Researcher: The target is a D-aminoacyl-tRNA deacylase, an enzyme that removes D-amino acids from mischarged tRNAs, and the binder is a nanobody.

Target sequence: MRAVIQRVRAAKVTVLDELVSSIGPGLCVLVGIKCSDTTTDVEYLVRKILALRLFEDEGKRWQKSVKDLQLDILCVSQFTLYHRLKGNKPDFSAAMKGEDANQLYNHFLDRLRQSYDASKIQDGKFGAYMQVHIENDGPVTIELESPQPKHSEECVDK

Starting nanobody: QVQLVESGGGLVQAGGSLRLSCAASGFTFSILQGHWYRQAPGKEREWVAAINFATGSTHYADSVKGRFTISRDNAKNTVYLQMNSLKPEDTAVYYCNVKAASDWRPVENYWGQGTQVTVSA

The predicted pose of the binder on its target:
Amino acid sequence: MRAVIQRVRAAKVTVLDELVSSIGPGLCVLVGIKCSDTTTDVEYLVRKILALRLFEDEGKRWQKSVKDLQLDILCVSQFTLYHRLKGNKPDFSAAMKGEDANQLYNHFLDRLRQSYDASKIQDGKFGAYMQVHIENDGPVTIELESPQPKHSEECVDK
Amino acid sequence: QVQLVESGGGLVQAGGSLRLSCAASGFTFSILQGHWYRQAPGKEREWVAAINFATGSTHYADSVKGRFTISRDNAKNTVYLQMNSLKPEDTAVYYCNVKAASDWRPVENYWGQGTQVTVSA
């Protein structure tokens, strides 16, 4: 399971020009789900997202987490984080698909809400074509991946 | 003067049902999300359910999944919580929370005063 975490001054999602979600200072988290991911991968990402020290304290960098500062988090599902590049056409066969991906993503959001403050967790629209507005603050961008087993199951195209 | 008014609380026997309502008034904004929280005596406030007003997407705490249903009425700026198969451990004060914004304004966060739900054995 992968995430791209950006520290933001503001972020929002629109779909067909309708505002779906909006945050001020906090984190924008793009989440990619691998075909072999489970609830164990969810717990890893939830813990790391809430604990990473990406904010200042008294002018010192890298001191406070989003949870320490009680700031908002906007999560967006992003299957393209599980890409394979052999040529210029990306292959996304490693990404979890369909209803299974939607269910695990919603479980991730539920766990994030339970582990923090549900009023501070916002989401886009899973599977929709979205406009994601990101005002990165810094910039600060962190890539995460949950621990990978030595042998992983191959995905079956549906 | 934005106000949130919860209603529909009360006393019910285990296995019974209640429907909570939260009406928002005095507004010049659009509701983005509705939430329900609860606080039992001597416990910390816990999140129960969320709904996105634009998409209708819903999320639930594990303790209430399959028993509680959050819904909304965009025209009335109202959030609902249908609580079925109630258990004594559901006894709490239930709080409504809404997040609201316009496209060009900061997100604002509003809380209701709470409504008591009591589930007897």

Where is the site?

Modeller: It spans strand residues, including K12, L19 to I23, D72 and Q122, and a helical region running from D110 to S119. Numbering is sequential along each chain, without an antibody scheme. All structures and binding effects here are computed, not measured. Each mutant is compared with the template, the best design so far.

Researcher: What happens with nanobody substitutions L32A, T55Q and D103G, one in each CDR?

Modeller: The mutant underperforms in silico and has no reliable placement on the target. In the template, L32 rests against target L19 and S22, T55 against V20 and K125, and D103 pairs with K12. Losing both leucine's bulk and aspartate's charge may contribute.

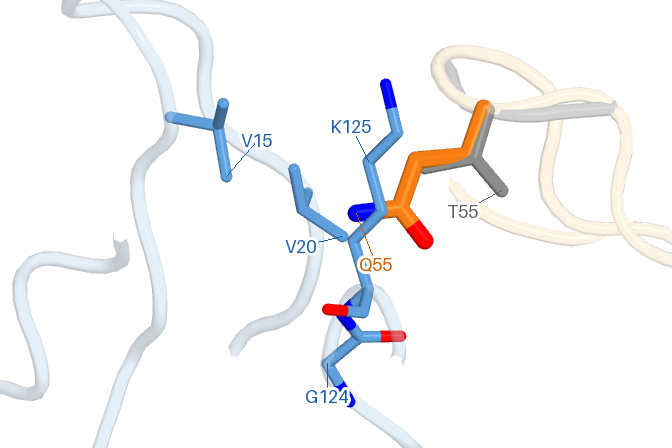
T55Q overlaid on the template near target V20 and K125, with the old side chain gray, the new orange and target residues blue. Each close-up shows one of several predicted models, with close polar atoms joined by dashes; a bond that most other predictions lack is treated as absent in the text.

Researcher: And Q33V in CDR1 with D103V?

Modeller: That pair is computed to be unfavorable, with the binding mode uncertain. Valine is too short to mimic Q33 lying against target Q122, and cannot form D103's salt bridge to K12.

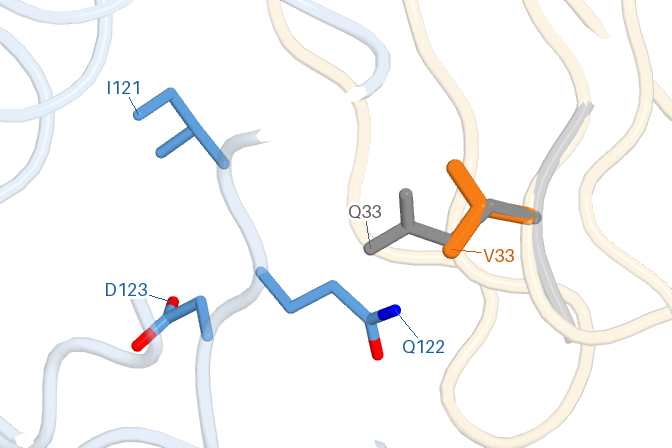
Q33V overlaid on the template near target I121, Q122 and D123.

Researcher: What about H59L in CDR2 and N109H in CDR3?

Modeller: It underperforms in silico, and no dependable complex emerges. H59 touches target L109 and hydrogen-bonds to R113, a bond leucine cannot make. Nanobody N109 only grazes S119, so position 59 is the likelier cause.

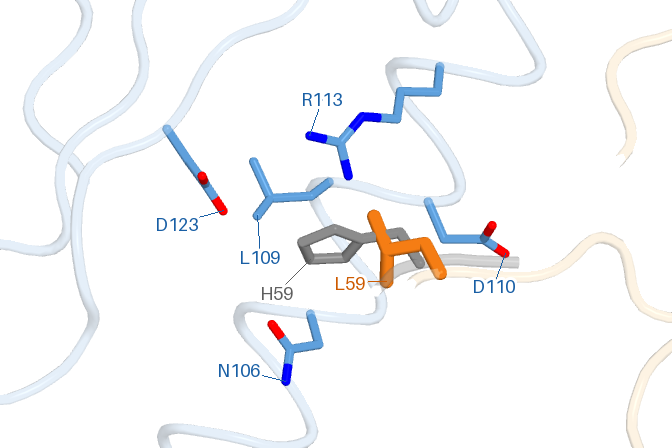
H59L near target L109, D110 and R113.

Researcher: T55G with S102I?

Modeller: The computed effect is unfavorable, and the placement is unresolved. Glycine removes the side chain that meets target V20 and K125, and may loosen CDR2. Nanobody S102 has only a glancing contact with L19.

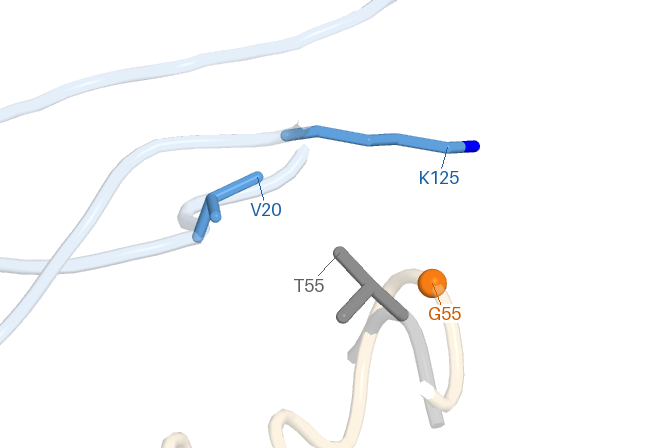
T55G near target V20 and K125.

Researcher: How do L32Y, A50G and H59N fare?

Modeller: They underperform in silico, without a trustworthy docked structure. Tyrosine may crowd L32's spot beside target L19 and S22. Asparagine offers R113 less surface than histidine, and A50 scarcely reaches that arginine.

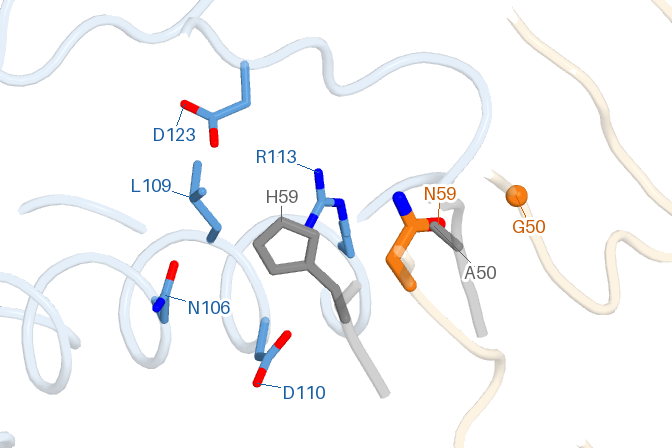
H59N and A50G near target L109, D110 and R113.

Researcher: And N52P, N97R and V107I?

Modeller: This set is computed to be unfavorable, its orientation uncertain. Proline cannot donate N52's hydrogen bond to the backbone of target V20. The other substitutions add bulk where N97 skims S119 and V107 meets S22.

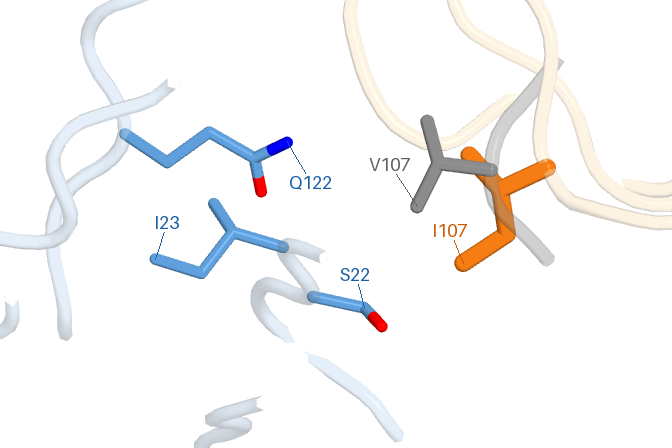
V107I overlaid on the template near target S22, I23 and Q122.

Researcher: What do K99R and N109E do in CDR3?

Modeller: This mutant outperforms by a wide margin in silico and becomes the template. R99 keeps lysine's salt bridge to target D72 and hydrogen bond to the S119 backbone, with a broader charged group. E109 gains a hydrogen bond to S119 and a salt bridge to K120, despite the like charge of nearby D117. Nanobody Q33 now hydrogen-bonds to Q122, and V107 reaches I23. Either substitution could drive the gain.

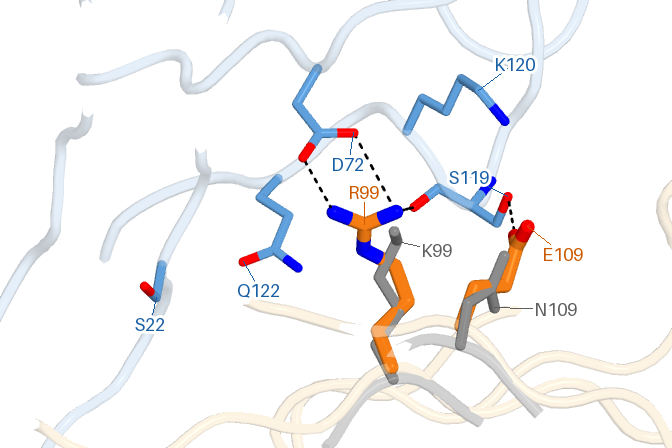
K99R and N109E near target D72, S119 and K120.

Researcher: F29S and H35T, both in CDR1?

Modeller: They are computed to be strongly favorable, and both carry forward. Position 29 has no stable target contact either way, and T35 touches S119 as histidine does. Nearby, nanobody Q33 and W47 gain hydrogen bonds to the backbones of A118 and R113, while Y37 loses one to S119 and CDR2 sheds some packing. The smaller threonine may let the helical region settle differently, though F29S could also matter.

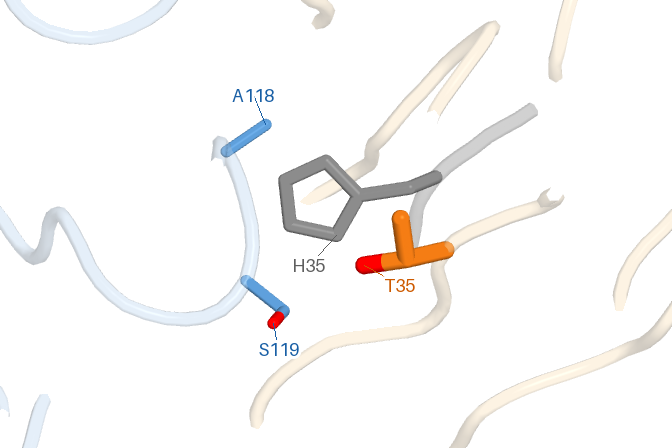
H35T near target A118 and S119.

Researcher: What about L32N with R99E?

Modeller: It underperforms badly in silico, with no credible placement. L32 gives up its fit against target L19, S21 and S22, and glutamate puts a negative charge where arginine pairs with D72, probably causing repulsion.

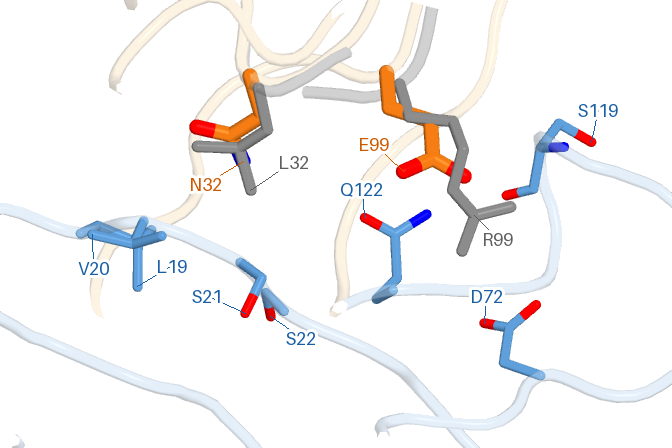
R99E and L32N overlaid on the template near target L19, S22, D72 and S119.

Researcher: R99H with V107I?

Modeller: The pair is computed to be very unfavorable, and the complex is poorly defined. Histidine is shorter and mostly neutral, so it probably cannot sustain the D72 salt bridge. Isoleucine may also crowd target S22 and I23.

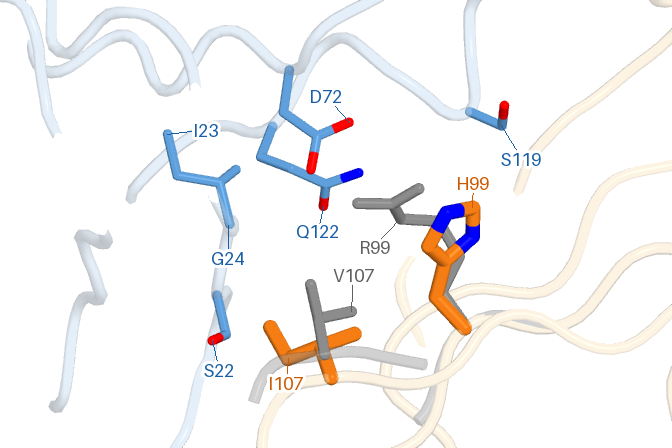
V107I and R99H overlaid on the template near target S22, I23 and D72.

Researcher: And L32N with D103L and W104L?

Modeller: That outperforms in silico, making it the template. N32 trades leucine's packing for a hydrogen bond to target V20's backbone, suitable chemistry for an exposed strand edge. D103 by now only brushes K12, whereas L103 bonds to it through its own backbone and lies against hydrophobic L19. L104 just reaches K12, where tryptophan has no lasting contact. Since L32N is tolerated here, R99E probably explains the earlier loss.

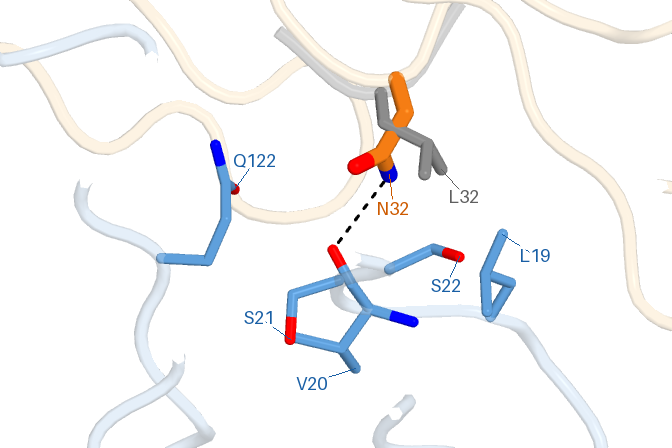
L32N near target L19, V20, S21 and S22.

Researcher: Q33T and R99Q?

Modeller: In silico, the mutant underperforms heavily and finds no convincing orientation. Threonine likely lacks the reach for Q33's hydrogen bonds to target Q122 and the A118 backbone. Glutamine at 99 has no charge to offer D72.

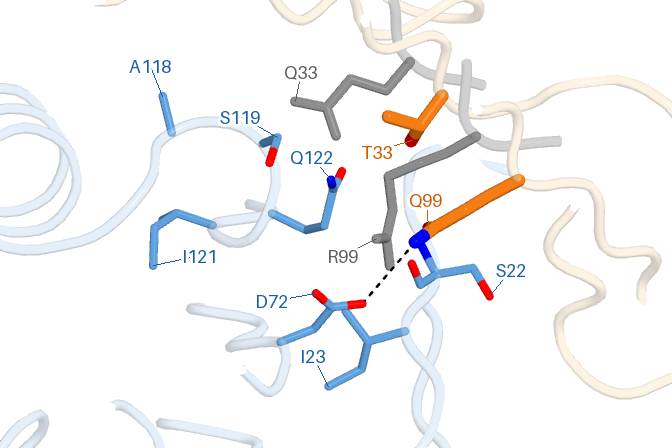
R99Q and Q33T near target D72, A118, S119 and Q122.

Researcher: What of A101G and V107T in CDR3?

Modeller: They are computed to be highly unfavorable. T107 hydrogen-bonds to target S22, but valine's packing on I23 disappears, as does N32's bond to V20. G101 still skims L19 and may make the loop floppier. New polar bonds apparently do not repay these losses.

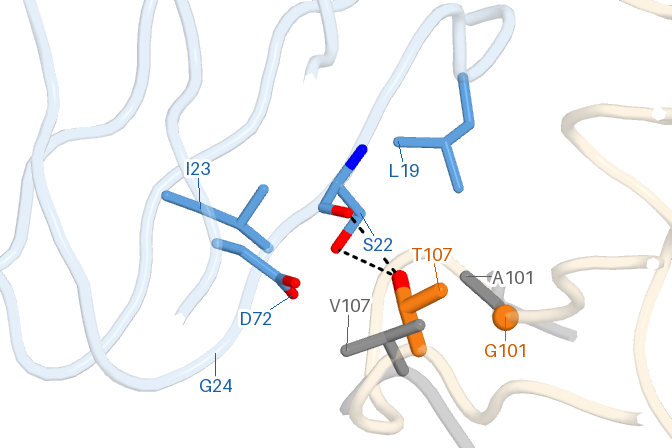
V107T and A101G near target L19, S22 and I23.

Researcher: N32I with A50L?

Modeller: This underperforms sharply in silico. I32 lies against target L19, S21 and S22 but forfeits the V20 hydrogen bond. L50 presses on A118, which alanine hardly reaches, while Q33 and W47 lose their bonds to the A118 and R113 backbones. The leucine may be wedging the helical region away.

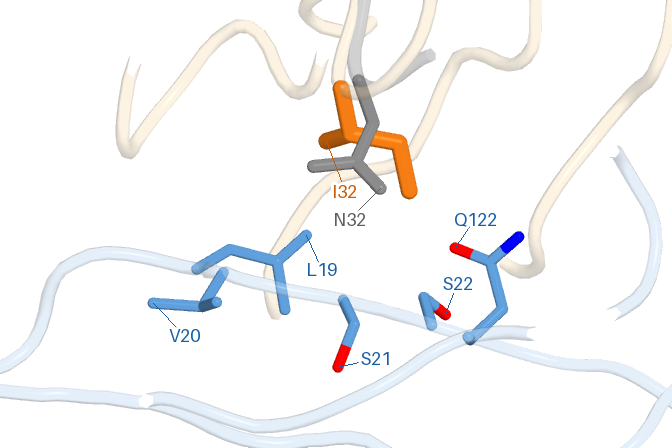
N32I near target L19, V20, S21 and S22.

Researcher: How about A54V, A101Q and S102I?

Modeller: The computed result is very unfavorable. All three replace small residues at the fringe of target L19. Q101 gains packing there, V54 stays marginal and I102 has no persistent contact. The hydrogen bonds from N32 to V20 and L103 to K12 vanish, suggesting that added bulk shifts the loops.

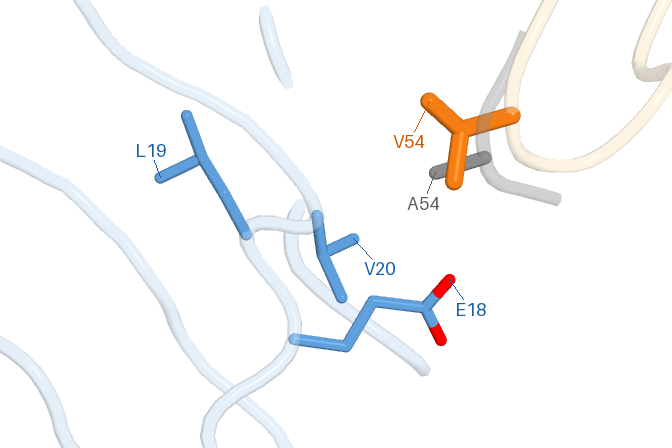
A54V near target E18, L19 and V20.

Researcher: T55V and L103K?

Modeller: The pair is about neutral in silico, so the template stays. V55 sits more closely against target V20. K103 keeps the backbone bond to K12 and exchanges L19 packing for contact with T14 and a salt bridge and hydrogen bond to D17. These gains and losses may cancel.

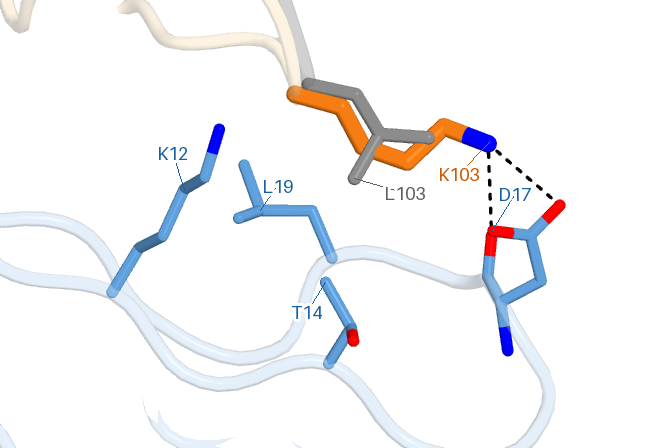
L103K near target K12, T14, D17 and L19.

Researcher: And Q33R with L103D?

Modeller: It underperforms in silico despite two new salt bridges, R33 to target D72 and D103 to K12. R33 keeps a bond to Q122 and adds one to S22, but leaves A118 and S119, and R99 loses its bond to S119. The two arginines may compete around D72. Position 103 also loses its L19 packing and backbone bond.

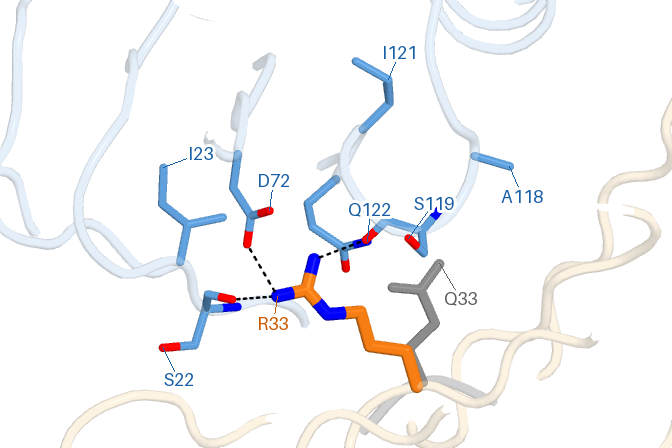
Q33R near target S22, D72, A118 and Q122.

Researcher: What about the reversions N32L, T35H and R99K?

Modeller: Together they are computed to be strongly unfavorable. L32 regains strand packing but loses the V20 bond. H35 touches target A118 as well as S119, and Q33 exchanges its bonds to A118 and Q122 for one to I121. K99 makes the same contacts as arginine, so those reveal no advantage for either.

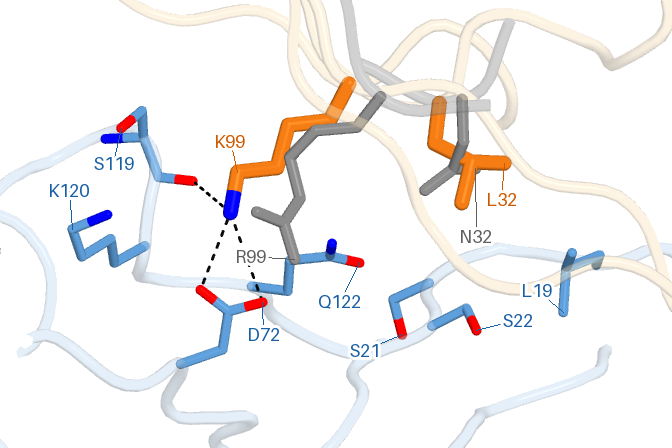
R99K and N32L near target L19, S22, D72 and S119.

Researcher: Which design comes out best?

Modeller: The one carrying F29S, L32N, H35T, K99R, D103L, W104L and N109E. It far outperforms the start in silico, with a confidently predicted interface.

Final nanobody: QVQLVESGGGLVQAGGSLRLSCAASGFTSSINQGTWYRQAPGKEREWVAAINFATGSTHYADSVKGRFTISRDNAKNTVYLQMNSLKPEDTAVYYCNVRAASLLRPVEEYWGQGTQVTVSA

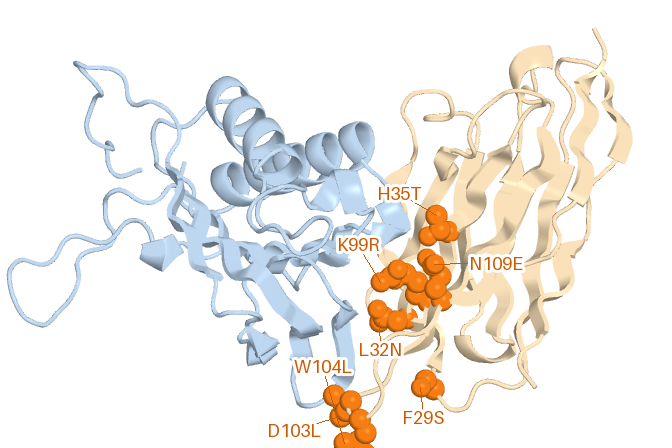
The final complex, with the target pale blue, the nanobody pale orange and changed side chains as orange spheres.

Researcher: So what does this target want from a binder?

Modeller: Substitutions come in groups, so individual roles are inferred. The predictions favor a long, positive side chain at nanobody position 99, facing target D72 and S119, with arginine in the best design. Along the strand, they favor N32 and N52 bonding to V20's backbone and valine at 107 against I23. Position 103 accommodates leucine or lysine, both with a backbone bond to K12.

Against the helical region, they favor Q33 linking A118 and Q122, a small threonine at 35 and histidine at 59 on R113. The framework contributes too, with aromatic Y37 and W47 on that surface and K65 paired with target D110.

The predictions argue against neutral or acidic residues at 99, a second arginine at 33, and extra bulk at 50 or around target L19 from positions 54, 101 and 102. Above all, they disfavor new contacts that come at the cost of existing hydrogen bonds to the target's backbone.